# Nanobody substitutions against a Eubacterium sigma-70 region 4 protein

The target is an RNA polymerase sigma-70 region 4 domain-containing protein from Eubacterium, possibly one domain of it.

Target sequence: MDTKKMFEEYWNNKAKIVLCENLIENRKMDMLPSMTQTLSHAPKGKGNESGVERSVIDRMEDDLIISYTNTMEKAKASITAVDKLLKVLNPKARGIVEERYIEKGTVEEIAEKFDLSVSTVNRTIKNTFETLDRISQYIV

Starting nanobody, numbered sequentially: QVQLQESGGGLVQAGGSLRLSCAVSGIKRGIPLMYWYRQAPGKQRELVAIILSPDSLTYADSAKGRFTISRDNTKNTVYLQMDNLKPEDTAVYYCNALKRYGSYWGQGTQVTVSS

The predicted pose of the binder on its target:
């Protein structure tokens, strides 16, 4: 497993979730006028008609909704895996990797924050991902 | 404390353009993921554009090709350039920022496009 790539994609995966949620909702709304037109000739029930129509759409197997949902679930799984991998690191390595890949700090800023040389920060990052690559199948 | 302030909204004729701004304060480093959404009265909110720093852009289908999102990291400001505006673009436009745990919202800026 390339754990460094998973960390590099953390924010891309967060963005995919936001996008996929919107695409799913837009697709459901696009399908609603056809169902609303069919329902408009029936007596109104006591419930919220928008809620009923949304429940029916949520149960439908639409190819685009399925595709967007699969993409979103993969992105969520990757983000969860990053969080799990962070939890097994010692506090120094975790802090350095979090600052570099989640908080998007520069190596120079990290070196100053942790009172380390730039060389030591780079080596710690390299060694951390080498370790995570070896053990990730037992954690995620 | 992180605060987002939208500006640049207003009344514009169909076919016109506006540039919205979202200034971010209360942070020392840019936020990796920022986006615009809009909400017209009585409608669900709708994603307009996403920007991921740097060089990564994603648009909502309804805005694709007419709206451009950009960022000036030196000013901690995100922009939404809206061209060829249509009456259906009338809405309150909100800027959002996503952090690892949680999101931040602006108060919104009204955009009204007349026929």
């Amino acid at each position: 497993m390339d754990t460094k790539k998973m960390f590099e994609e953390y924010w891309n995966n967060k963005a995919k979730i936001v996008l996929c949620e919107n695409l799913i909702e837009n697709r459901k709304m696009d399908m609603l006028p056809s169902m609303t037109q069919t329902l408009s000739h029936a007596p109104k029930g006591k419930g919220n008609e928008s809620g009923v129509e949304r429940s029916v759409i949520d149960r439908m197997e639409d190819d685009l909704i399925i595709s967007y949902t699969n993409t979103m679930e993969k992105a969520k799984a990757s983000i969860t895996a990053v969080d799990k991998l962070l939890k097994v690191l010692n506090p120094k390595a975790r802090g350095i990797v979090e600052e570099r890949y989640i908080e998007k700090g520069t190596v120079e800023e990290i070196a100053e924050k942790f009172d380390l040389s730039v060389s030591t920060v780079n080596r710690t990052i390299k060694n951390t991902f080498e370790t995570l690559d070896r053990i990730s199948q037992y954690i995620v | 404390q992180v605060q987002l302030q939208e500006s640049g909204g207003g009344l514009v004729q169909a076919g016109g353009s506006l540039r919205l701004s979202c200034a971010v304060s209360g942070i020392k480093r840019g936020i990796p993921l920022m986006y615009w959404y809009r909400q017209a009265p009585g409608k669900q909110r709708e994603l307009v554009a996403i920007i991921l720093s740097p060089d990564s852009l994603t648009y909502a289908d309804s805005a694709k090709g007419r709206f451009t999102i950009s960022r000036d990291n030196t000013k901690n400001t995100v922009y939404l350039q809206m061209d060829n505006l249509k009456p259906e673009d009338t809405a309150v436009y909100y800027c959002n920022a996503l952090k690892r745990y949680g999101s931040y919202w602006g108060q919104g800026t009204q955009v009204t496009v007349s026929s």

All structures and changes in binding described here are computational predictions, and none has been checked by experiment.

## Round 1: L33F/L52F

L33F/L52F, written L33→F/L52→F, ranks lower than the starting design. In CDR1, L33 packs against the target's W11, K14 and A15, whereas phenylalanine keeps only W11. In CDR2, residue 52 trades target W11 and N12 for A15. Two rigid rings may fit this helical surface less readily than two leucines.

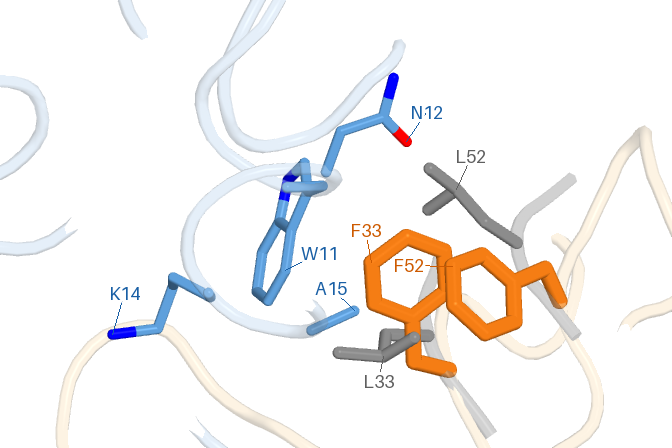
L33→F/L52→F near target W11, N12, K14 and A15, with old side chains gray, new ones orange and target residues blue. Each close-up shows one of several predicted models, with close polar atoms joined by dashes; the discussion ignores those that don't recur across predictions.

## Round 2: R29→H/P32→Y/K99→Q/R100→K

The predicted effect of R29→H/P32→Y/K99→Q/R100→K is strongly negative. In CDR1, H29 replaces salt bridges to target E99 and E109 with a hydrogen bond to E99. In CDR3, K100 still pairs with target E98 but loses D83 and the K14 backbone. Y32 adds contact with target E103, and residue 99 stays peripheral. Weaker charge pairing could contribute, though no substitution is isolated.

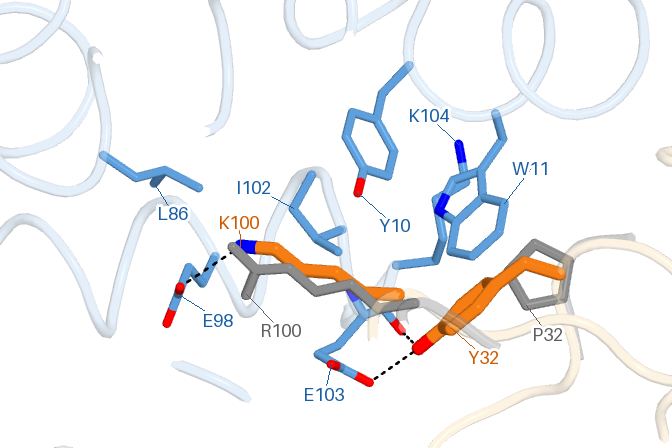
R100→K and P32→Y beside target W11, E98, I102, E103 and K104.

## Round 3: L33→Y/L52→G/L98→A/R100→N

L33→Y/L52→G/L98→A/R100→N ranks far lower, and the complex cannot be modelled reliably. All three original leucines contact the target's W11, so shrinking two while removing the charge of R100 plausibly takes away too much support.

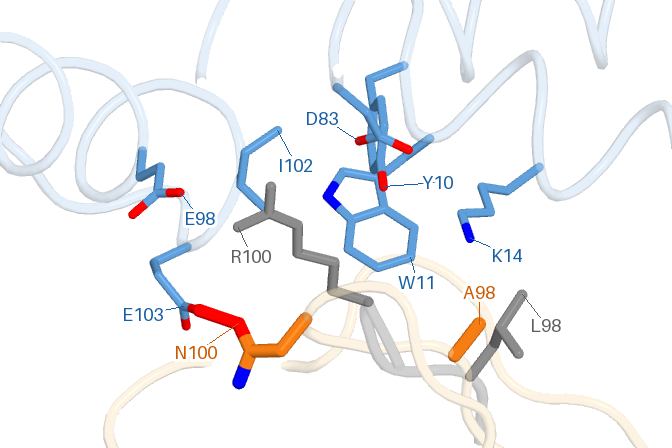
R100→N and L98→A with target W11, K14, D83 and E98.

## Round 4: L52→P/Y101→V

L52→P/Y101→V is computed to be unfavorable. Proline gives up the leucine's packing on target W11 and N12, and V101 loses a marginal contact with target D83. The binder's P32 also leaves W11, which suggests a wider loosening around that tryptophan.

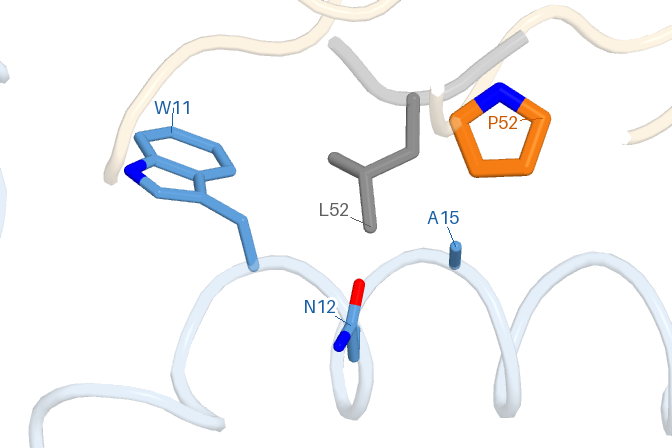
L52→P next to target W11, N12 and A15.

## Round 5: R29→A/K99→I

With R29→A/K99→I, the ranking is essentially unchanged, so the starting design remains the current lead. Alanine loses both salt bridges to target E99 and E109, while residue 99 still only grazes target W11 and K14. Those bridges may be worth less than they look, as is common for exposed ion pairs.

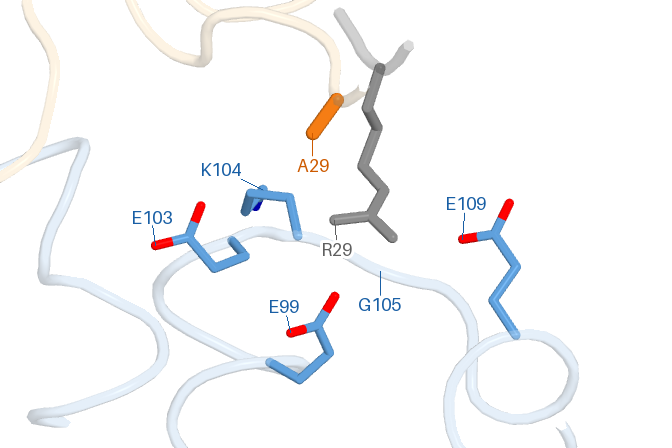
R29→A near target E99, E103, G105 and E109.

## Round 6: I50→L/Y59→R

The predicted effect of I50→L/Y59→R is neutral. In CDR2, L50 preserves the packing on target V18 and L19 and adds A15, while R59 drops a faint contact with L19. This hydrophobic patch seems to accept either isomer at 50.

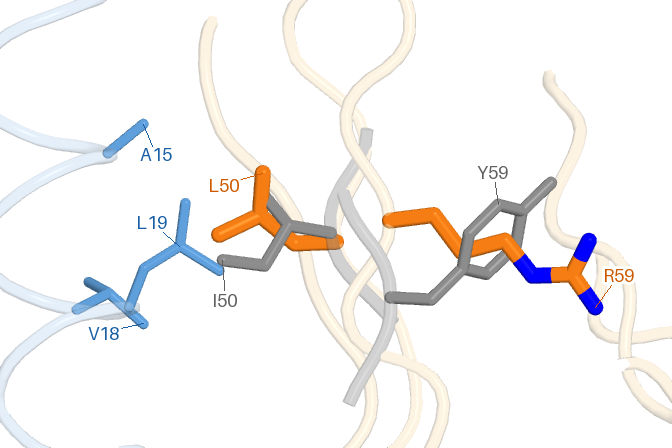
I50→L and Y59→R alongside target A15, V18 and L19.

## Round 7: T58→S/R100→H

T58→S/R100→H ranks about level with the current lead. S58 still rests on target L19. H100 lacks the arginine's salt bridges, but it hydrogen-bonds to target Y10 and D83 and keeps the contacts with I102 and the K14 backbone, which may compensate.

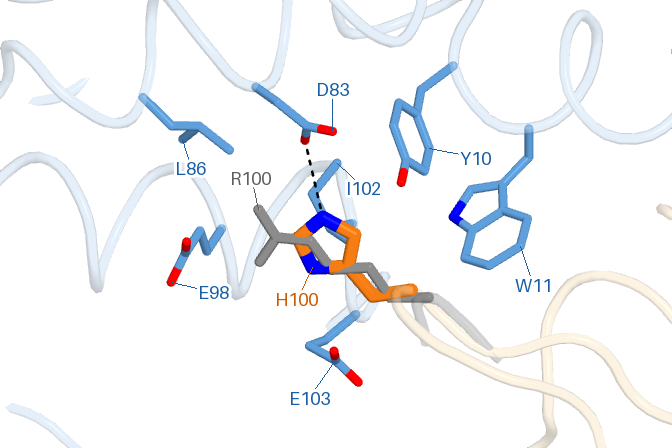
R100→H among target Y10, D83, E98 and I102.

## Round 8: L33→V/I50→L/R100→K/Y101→F

L33→V/I50→L/R100→K/Y101→F makes no appreciable difference to the ranking. V33 loses target K14, L50 loses V18, F101 makes no lasting contact, and K100 retains only its hydrogen bond to the K14 backbone. The contacts do not explain this tolerance, but it cautions against blaming lysine alone for round 2.

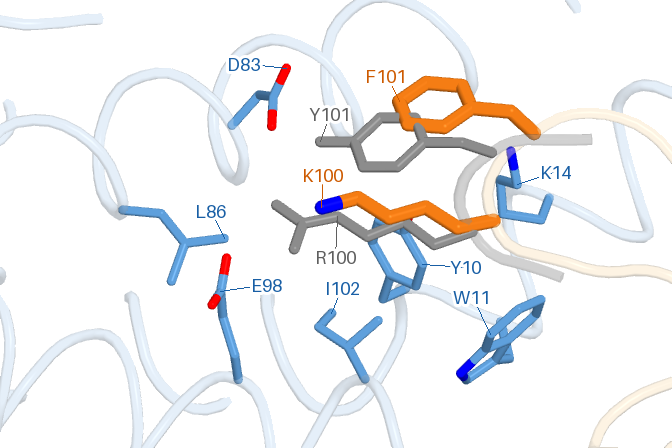
R100→K and Y101→F near target K14, D83, E98 and I102.

## Round 9: G30→R/L57→T

G30→R/L57→T ranks higher and becomes the current lead. Where glycine had no stable contact, R30 forms a salt bridge with target E109 and a hydrogen bond to the K104 backbone. Neighboring R29 gives up its own backbone hydrogen bond to target E103. Residue 57 stays off the interface, so the added cation is the likelier cause, although it is not tested alone.

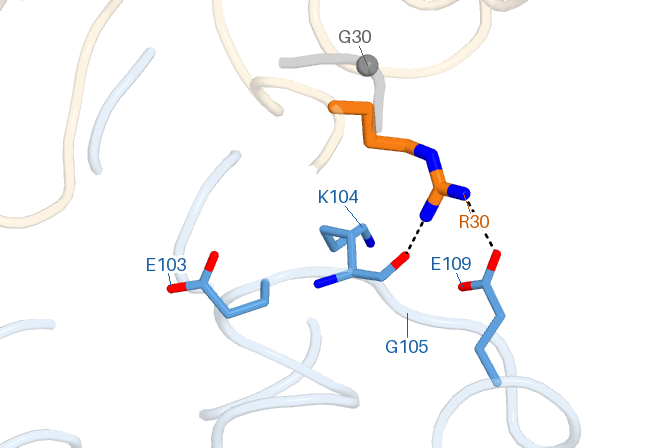
G30→R beside target E103, K104, G105 and E109.

## Round 10: L52→I/T58→I

L52→I/T58→I is computed to be favorable, and both substitutions are carried forward. I52 keeps target W11 and exchanges N12 for A15. I58 sits on target L19 as threonine did, now with a fully nonpolar side chain, while the binder's I50 leaves L19. A better hydrophobic fit along the helix is a reasonable inference.

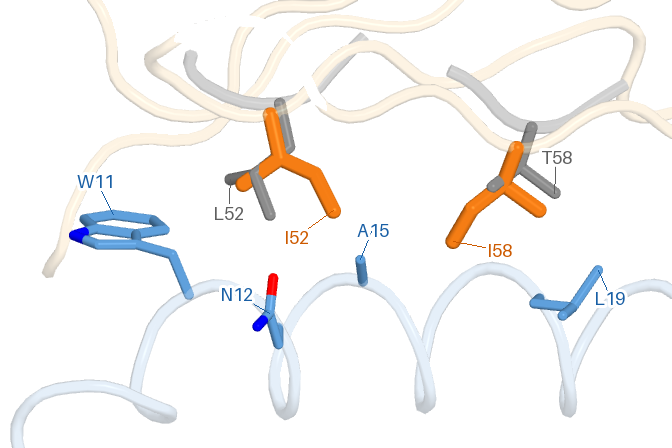
L52→I/T58→I with target W11, N12, A15 and L19.

## Round 11: L33→Y/K99→R

L33→Y/K99→R ranks far below the current lead. Y33 meets the same target residues as leucine, namely W11, K14 and A15. R99 only brushes target W11 and E103, where lysine brushed W11 and K14. Such similar contacts leave the drop unexplained.

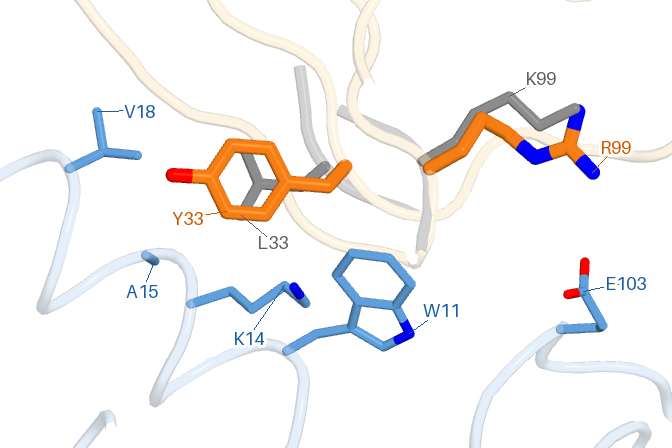
L33→Y/K99→R near target W11, K14, A15 and E103.

## Round 12: L33→Y/S103→N

For L33→Y/S103→N, the predicted effect is strongly negative. Y33 packs on target W11 and A15 but not K14, and the binder's R100 loses its hydrogen bond to the K14 backbone. Binder residue 103 has no stable contact before or after. Tyrosine, shared with the previous round, may be hard to accommodate in this background.

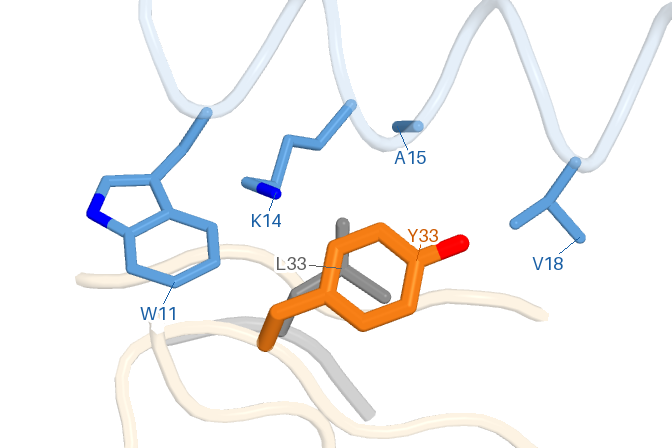
L33→Y against target W11, K14, A15 and V18.

## Round 13: R29→K/L33→Q/L98→W/Y101→E

R29→K/L33→Q/L98→W/Y101→E is computed to be highly unfavorable. K29 keeps the salt bridge to target E99 but approaches the target's K113, while E101 lies near the target's E103, creating two like-charge pairs. Q33 adds a hydrogen bond to the target's W11 backbone, but both it and W98 lose packing on K14. Repulsion and poorer packing could each contribute.

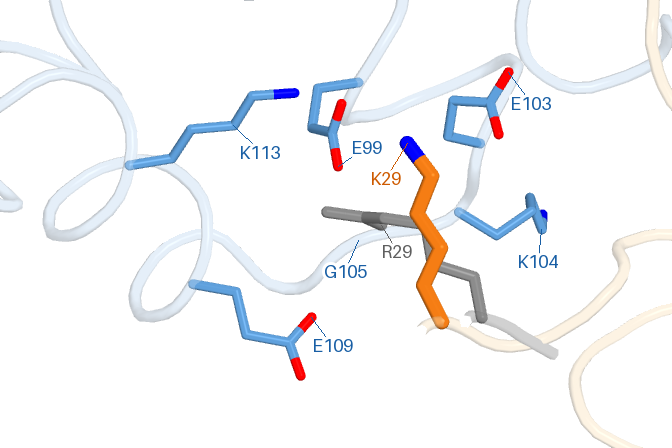
R29→K near target E99, E109 and K113.

## Round 14: L33→Y/Y35→P/D55→G/K99→R

L33→Y/Y35→P/D55→G/K99→R ranks higher, and all four substitutions join the current lead. Y33 covers target W11, K14 and A15, as leucine did, and R99 now forms a salt bridge with target E103. P35 gives up target V18, which framework residue Y37 picks up, while framework L47 lets go of target N22.

The only difference from round 11 is Y35→P/D55→G, so that pair accounts for the reversal. Neither new residue holds a contact with the target. They may reshape the loops or make room for Y33, but their separate roles are unknown.

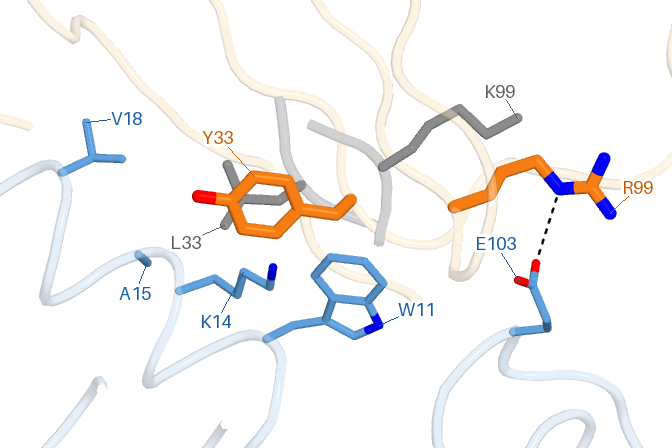
L33→Y/K99→R beside target W11, K14, A15, V18 and E103.

## Round 15: P32→L/L98→F

P32→L/L98→F ranks much lower and yields no trustworthy model of the complex. In the current lead, P32 packs on target W11, E103 and K104, and L98 also contacts W11. Enlarging both may crowd the tryptophan, and losing proline may loosen CDR1.

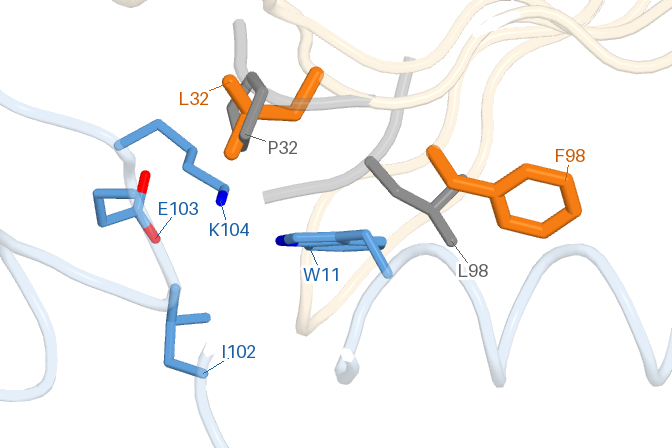
P32→L/L98→F around target W11, I102, E103 and K104.

## The final design and what the target wants

The best design comes from round 14 and carries G30→R/L33→Y/Y35→P/L52→I/D55→G/L57→T/T58→I/K99→R. It ranks far above the start, with a confidently modelled interface.

Final sequence: QVQLQESGGGLVQAGGSLRLSCAVSGIKRRIPYMPWYRQAPGKQRELVAIIISPGSTIYADSAKGRFTISRDNTKNTVYLQMDNLKPEDTAVYYCNALRRYGSYWGQGTQVTVSS

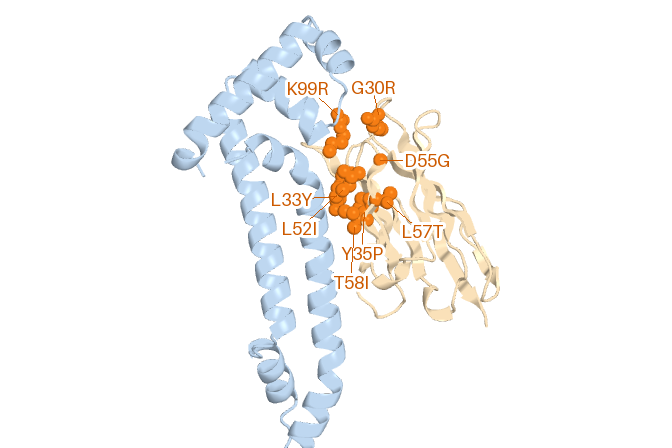
The whole final complex, with the target pale blue, the binder pale orange and side chains that differ from the start as orange spheres.

The predictions favor a close hydrophobic fit around the target's W11, supplied by binder P32, Y33, I52 and L98. Proline at 32 and branched aliphatic side chains at 52 and 98 are the best-supported choices, while tyrosine at 33 is favored only alongside Y35→P/D55→G. Binder Y37, L47 and I50 extend this nonpolar face over target A15, V18 and L19.

The target's acidic residues suit cations or hydrogen-bond donors. Binder R29 pairs with E99 and E109, R99 with E103, and R100 with D83 and E98, while Y101 hydrogen-bonds to E98. Positions 29 and 100 tolerate some replacements. R30 and I58 arrive in favorable rounds, but neither is among the final model's main contacts.

The predictions argue against stripping side chains away from the target's W11, placing several bulkier ones around it at once, or bringing like charges near its E103 and K113. These lessons come from combined substitutions, so each is best retested when the neighboring residues change.